Engineer: The target is a UspA domain-containing protein from Actinomycetes: MASGGRQVIVVGVDGSAASEDALRWAARQAGLTGAGLRVVTAWRLPVMYGYPPDYSGAGYQDRARAALDAAIGRVLGPAPRPSVDARVEEGHPAQVLLAAARGADLLVVGSRGHGAFTGMLLGSTARHCVDHAPCPVLVVPPGTAS

The starting binder is an antibody Fv: VH: QVQLQESGPGLVKPSETLSLTCTVSGFSVSGLSWHWVRQAPGKGLEWLGVIGSGGQTNYNTPFTSRLTISVDTSKNQFSLKLSSVTAADTAVYYCARLYDSAFGHWGQGTLVTVSS VL: EIVLTQSPDFQSVTPKEKVTITCRASQSVYSNLHWYQQKPDQSPKLLIKHASTSLSGIPSRFSGSGSGTDFTLTINSLEAEDAATYYCQQGSGSVRTFGQGTKLEIK

This is the structural model for those sequences.
Amino acid sequence: MASGGRQVIVVGVDGSAASEDALRWAARQAGLTGAGLRVVTAWRLPVMYGYPPDYSGAGYQDRARAALDAAIGRVLGPAPRPSVDARVEEGHPAQVLLAAARGADLLVVGSRGHGAFTGMLLGSTARHCVDHAPCPVLVVPPGTAS
Amino acid sequence: QVQLQESGPGLVKPSETLSLTCTVSGFSVSGLSWHWVRQAPGKGLEWLGVIGSGGQTNYNTPFTSRLTISVDTSKNQFSLKLSSVTAADTAVYYCARLYDSAFGHWGQGTLVTVSS
Amino acid sequence: EIVLTQSPDFQSVTPKEKVTITCRASQSVYSNLHWYQQKPDQSPKLLIKHASTSLSGIPSRFSGSGSGTDFTLTINSLEAEDAATYYCQQGSGSVRTFGQGTKLEIK
Repeated sequence: MASGGRQVIVVGVDGSAASEDALRWAARQAGLTGAGLRVVTAWRLPVMYGYPPDYSGAGYQDRARAALDAAIGRVLGPAPRPSVDARVEEGHPAQVLLAAARGADLLVVGSRGHGAFTGMLLGSTARHCVDHAPCPVLVVPPGTAS
Repeated sequence: QVQLQESGPGLVKPSETLSLTCTVSGFSVSGLSWHWVRQAPGKGLEWLGVIGSGGQTNYNTPFTSRLTISVDTSKNQFSLKLSSVTAADTAVYYCARLYDSAFGHWGQGTLVTVSS
Repeated sequence: EIVLTQSPDFQSVTPKEKVTITCRASQSVYSNLHWYQQKPDQSPKLLIKHASTSLSGIPSRFSGSGSGTDFTLTINSLEAEDAATYYCQQGSGSVRTFGQGTKLEIK
């Protein structure tokens, strides 16, 4: 076991119940081990057809940050311990998480996110992270953090 | 960690097209967004534009007719083309990536001089 | 376009002094305002994100404050290595913009 380095746990949050369960689990683990906690939400510039609108990322970015802060508040309270490194990043959710997980010790994801349907064992983000992450991945099934 | 490296000609003639590439190391260029920023000698920083994860672009207003940003996934690169250049386009050009909505990742920068 | 106006443009400062740099936005950017340090012949370095959040590895003498239109970067006890140009940058508008820069020099 390395004695000098602080470990980092990365968790993906998309507003789904599964992702908030993952956040709760990751924060508990970070508290028990002294690891830093990095909480990441992806947002995307819209893809438009026909006349290209002049969409900036600013509105989507600000809404993603507000949603992330609200999720942290709901799950961990207004002054979480451990302190969190909250990030919003533009990109496909899996690619954002994989990029955030480089150099991390653990990536935590919910088993399904928004858009998952009944009967699906893993959502597309979770499956992609399991296949490609640069560190161990923990998948949190729904309802396991209670 | 992300590493970004600009490359391209350091000298471009007026009225021609300035063309630069940014090589991304450490993970895939696809599925993420990428920015260009420039700085004229002795001047401040100027954001040029972005290419988003789906290939959509957003350019700073003065550049909307002259700027093209594109991605080449086979080379793990993204590119800038600025047409019809003048001496005012002489600058250090940076590729950059956001870190929590701020520019946390920058290339070294490459100077491009526009001169006859 | 959201214009960011920094003050001062230039300041000559003595080590150990407190330095305050301001950034005023032409319309609200909420907390989407970031501070960078740039030394000669180097890329900008992110110091403070979202008005007040310091990046890992940034000396504690740097702090940021403000929201809406008025923002401040403070260096509480200036060190010689802090001689640089400082920029604010907003990400709230449709176009990202930087302030004109504040150059700090050591007396």

How does it sit, numbering each chain sequentially rather than by an antibody scheme?

Analyst: All structures and binding changes here come from a model's assessment of each variant's interface, not from measurement. In CDR-H3, heavy-chain Asp100 forms a salt bridge with target Arg65, flanked by heavy-chain Tyr99 and Ser101. Heavy-chain Ser33 and Ser53 hydrogen-bond to Glu90 on a target strand, while heavy-chain Phe27 and Leu32 rest against the target helix carrying Gln95, Val96 and Ala99. The light chain meets another helix at target Gln61, Asp62 and Arg65. This design is our reference until a mutant improves on it.

Engineer: What does heavy-chain D100Y do?

Analyst: Predicted affinity falls. Besides its salt bridge, Asp100 lies against target Arg87 and hydrogen-bonds with target Val88 and Glu89. The mutant cannot be placed reliably, but a bulky, neutral ring probably cannot sustain that network.

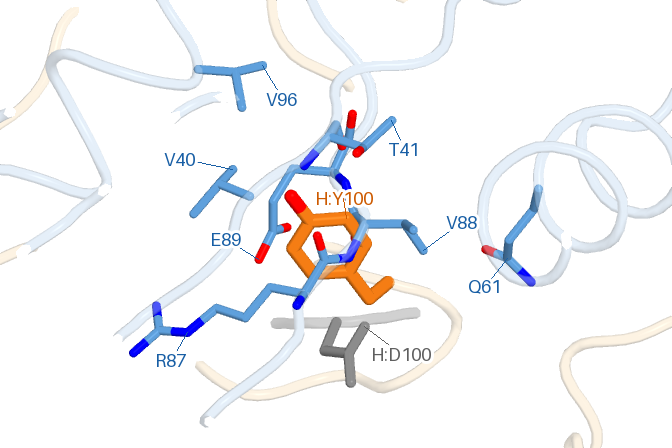
Heavy-chain D100Y overlaid on the reference pose, with the old side chain gray, the new one orange, and target residues including Arg87, Val88 and Glu89 blue. Throughout, dashed lines are the polar contacts of just the one model drawn; the discussion ignores those that don't recur across predictions.

Engineer: And light-chain G91A, in CDR-L3?

Analyst: The modelled interaction gets weaker. The glycine backbone hydrogen-bonds to target Gln61. With alanine the pose is uncertain; the added methyl may crowd this spot or bend the loop.

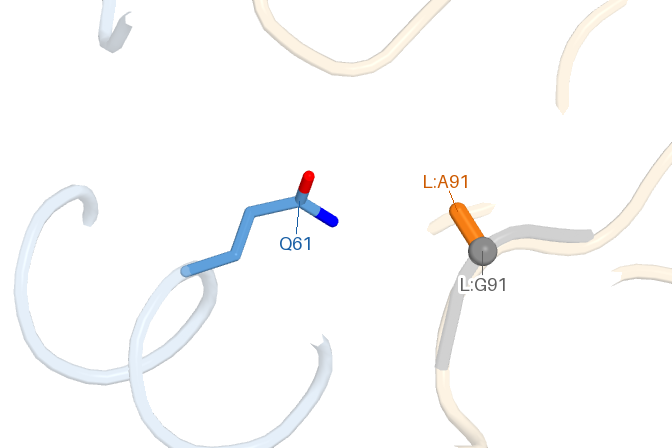
Light-chain G91A overlaid on the reference pose beside target Gln61.

Engineer: How about heavy-chain S53K, in CDR-H2?

Analyst: It lowers predicted affinity. Serine hydrogen-bonds to target Arg44 and Glu90 and sits against target Gly91. Lysine yields no dependable pose, perhaps because it is too long and brings positive charge near that arginine.

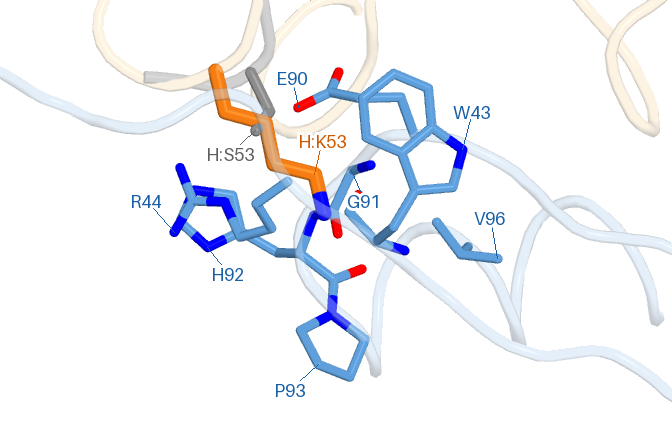
Heavy-chain S53K overlaid on the reference pose near target Arg44, Glu90, Gly91 and His92.

Engineer: What happens with heavy-chain Y99E?

Analyst: The modelled interaction weakens. Tyrosine hydrogen-bonds to target Asp85 and Arg87 and leans on the latter. Glutamate's contacts are unresolved, though it lacks the ring and may be repelled by the aspartate.

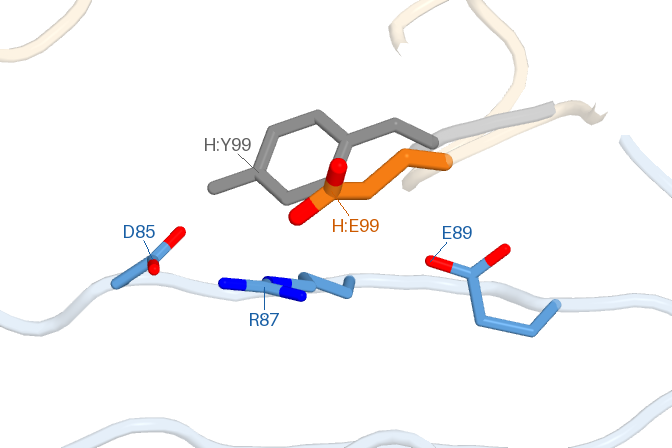
Heavy-chain Y99E overlaid on the reference pose near target Asp85, Arg87 and Glu89.

Engineer: And heavy-chain D100N?

Analyst: Predicted affinity drops, and no trustworthy pose emerges. Asparagine keeps aspartate's size without its charge. Together with the tyrosine mutant, this suggests that the salt bridge to target Arg65 matters.

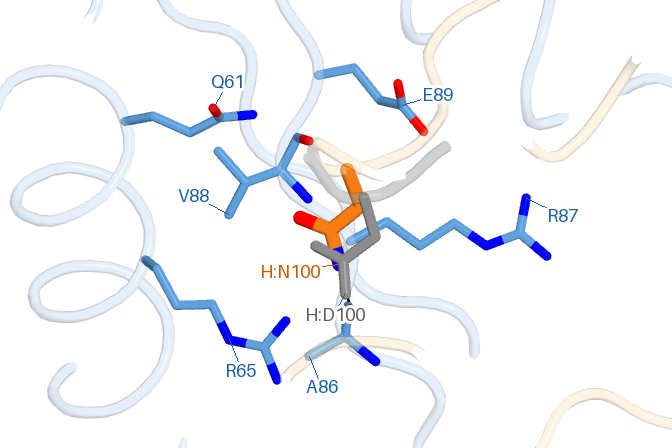
Heavy-chain D100N with target Arg65, Arg87, Val88 and Glu89.

Engineer: What about light-chain S31K, in CDR-L1?

Analyst: The modelled interaction gets stronger, and this mutant becomes the reference. The contacts don't explain why, since neither residue touches the target consistently. Elsewhere, heavy-chain Ser33 stops packing against target Glu90, and hydrogen bonds disappear between heavy-chain Tyr99 and target Arg87 and between light-chain Arg96 and target Gln61.

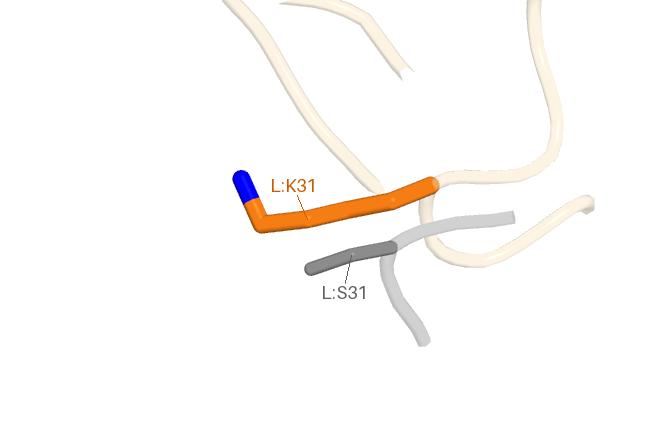
Light-chain S31K, with no target residue close enough to draw.

Engineer: How does heavy-chain S53P fare?

Analyst: Predicted affinity rises, so the substitution is kept. Proline trades serine's hydrogen bonds for packing against target Glu90, Gly91 and His92. Heavy-chain Ser33 and light-chain Arg96 also recover their lost contacts. A compact, rigid ring may fit this surface and steady the loop.

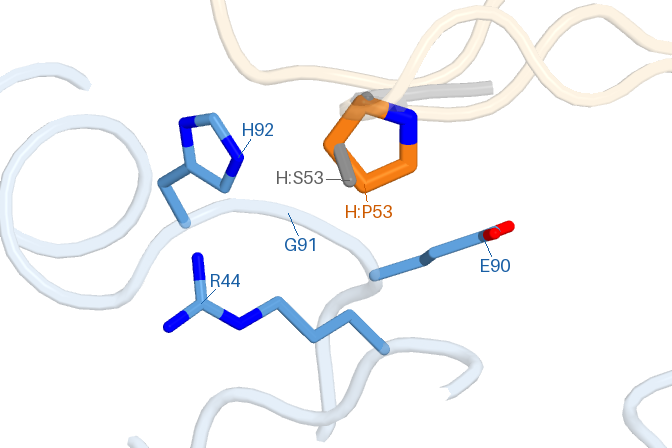
Heavy-chain S53P with target Arg44, Glu90, Gly91 and His92.

Engineer: And light-chain Y30K, in CDR-L1?

Analyst: It strengthens the modelled interaction and joins the reference. Tyrosine has no lasting target contact, whereas lysine forms a salt bridge with target Asp62. That charge pairing plausibly accounts for the gain.

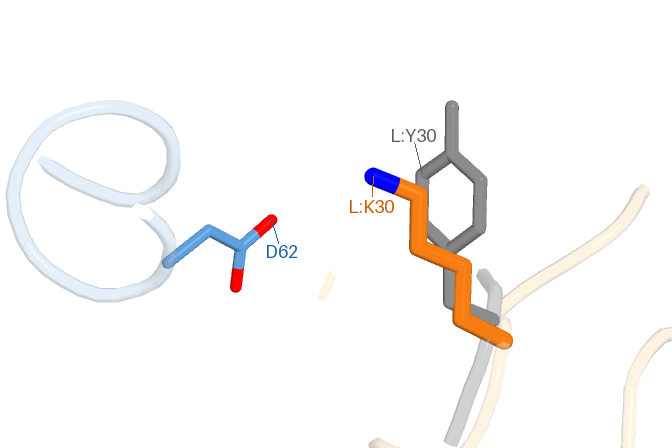
Light-chain Y30K with target Asp62.

Engineer: What does heavy-chain S101D do?

Analyst: Predicted affinity falls. Aspartate still rests against target Gln61 but loses serine's hydrogen bond to it, possibly because it lacks a hydroxyl donor. Light-chain Asn32 also loses its bond to target Asp62, although light-chain Ser94 settles against target Ser56.

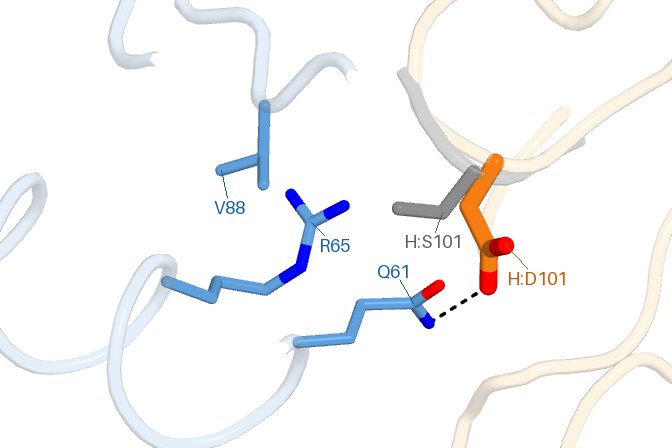
Heavy-chain S101D with target Gln61, Arg65 and Val88.

Engineer: How about heavy-chain Q56V, in CDR-H2?

Analyst: The modelled interaction gets weaker. In the reference, glutamine only grazes target Leu45, while valine nestles against target Leu45 and Val47. That looks like a good hydrophobic match, so the contacts leave the loss unexplained.

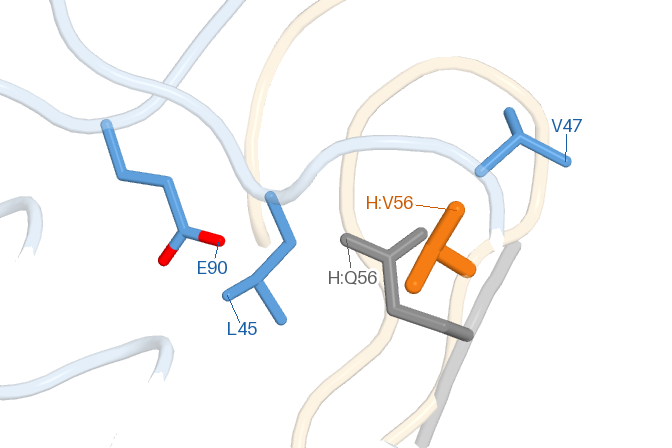
Heavy-chain Q56V with target Leu45, Val47 and Glu90.

Engineer: And light-chain R96Y, in CDR-L3?

Analyst: Predicted affinity falls sharply. Arginine only brushes target Gln61 in the reference, yet with tyrosine the complex has no reliable arrangement. So slight a contact hardly explains so large an effect.

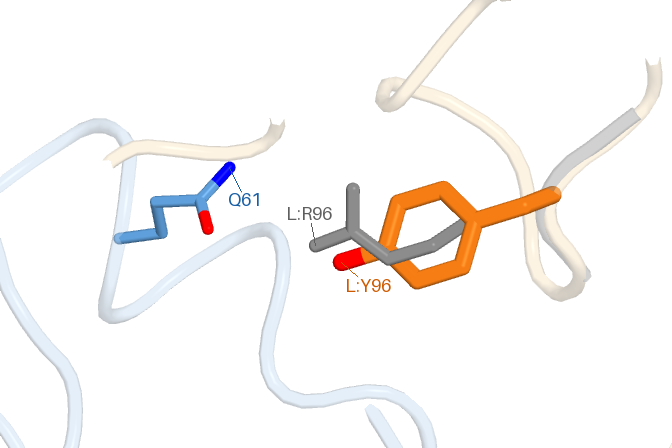
Light-chain R96Y overlaid on the reference pose beside target Gln61.

Engineer: What about light-chain S94G, in the same loop?

Analyst: Predicted affinity is essentially unchanged, and the reference keeps serine. Serine skims target Ser56, and glycine skims target Ser56 and Ala58, suggesting that this side chain contributes little.

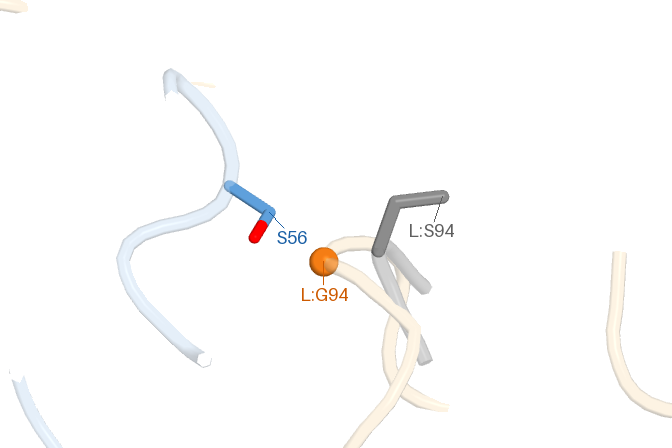
Light-chain S94G with target Ser56.

Engineer: How does heavy-chain P53L fare?

Analyst: The modelled interaction gets much weaker. Proline lies against target Glu90 and Gly91; leucine meets target Arg44 and His92 instead, and light-chain Asn32 loses its hydrogen bond to target Asp62. As with lysine, a larger side chain seems to fit poorly.

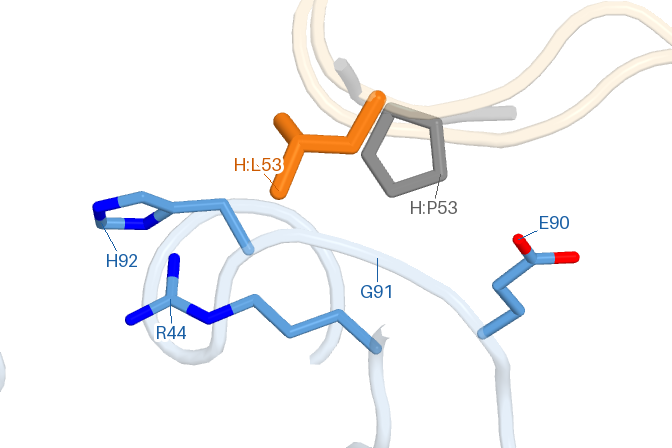
Heavy-chain P53L with target Arg44, Glu90, Gly91 and His92.

Engineer: And light-chain R96L?

Analyst: There is a steep fall in predicted affinity. Arginine's faint contact with target Gln61 gives way to a pose too uncertain to read. Since tyrosine behaves alike, arginine's charge or shape may support the surrounding loops.

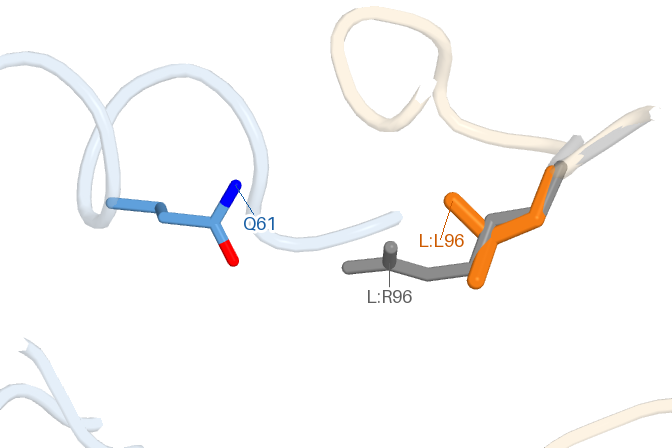
Light-chain R96L overlaid on the reference pose beside target Gln61.

Engineer: Which design comes out best overall?

Analyst: The one carrying heavy-chain S53P with light-chain Y30K and S31K: VH: QVQLQESGPGLVKPSETLSLTCTVSGFSVSGLSWHWVRQAPGKGLEWLGVIGPGGQTNYNTPFTSRLTISVDTSKNQFSLKLSSVTAADTAVYYCARLYDSAFGHWGQGTLVTVSS VL: EIVLTQSPDFQSVTPKEKVTITCRASQSVKKNLHWYQQKPDQSPKLLIKHASTSLSGIPSRFSGSGSGTDFTLTINSLEAEDAATYYCQQGSGSVRTFGQGTKLEIK

Its modelled interaction is far stronger than the starting design's, with moderate confidence in the predicted interface.

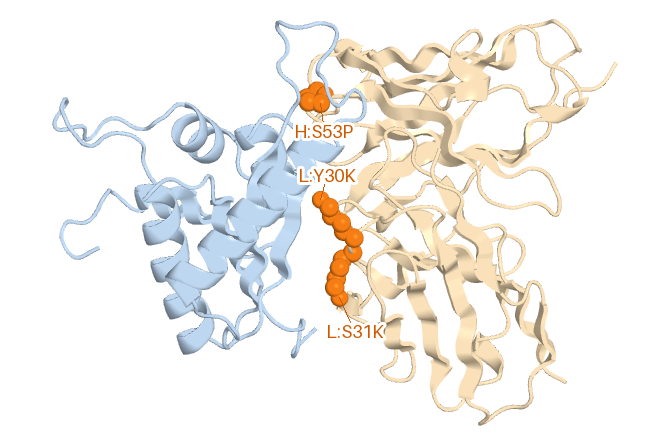
The whole final complex, with the target pale blue, the binder pale orange, and heavy-chain S53P and light-chain Y30K and S31K as orange spheres.

Engineer: What does this target want from a binder?

Analyst: In the heavy chain, the predictions favor negatively charged Asp100 facing target Arg65, aromatic Tyr99 against target Arg87, Ser101's hydroxyl at target Gln61, and compact Pro53 beside target Glu90 and Gly91. Heavy-chain Phe27, Gly31, Leu32 and Ser33 also carry the interface, as do light-chain Asn32 and His50, though none is varied here.

In the light chain, they favor positive side chains: Lys30 pairing with target Asp62, plus Lys31 and Arg96 for less clear reasons. Light-chain position 94 tolerates glycine.

They disfavor tyrosine or leucine at light-chain 96 and alanine at light-chain 91. In the heavy chain, they argue against neutralizing position 100, placing acids at 99 or 101, valine at 56, or a large side chain at 53.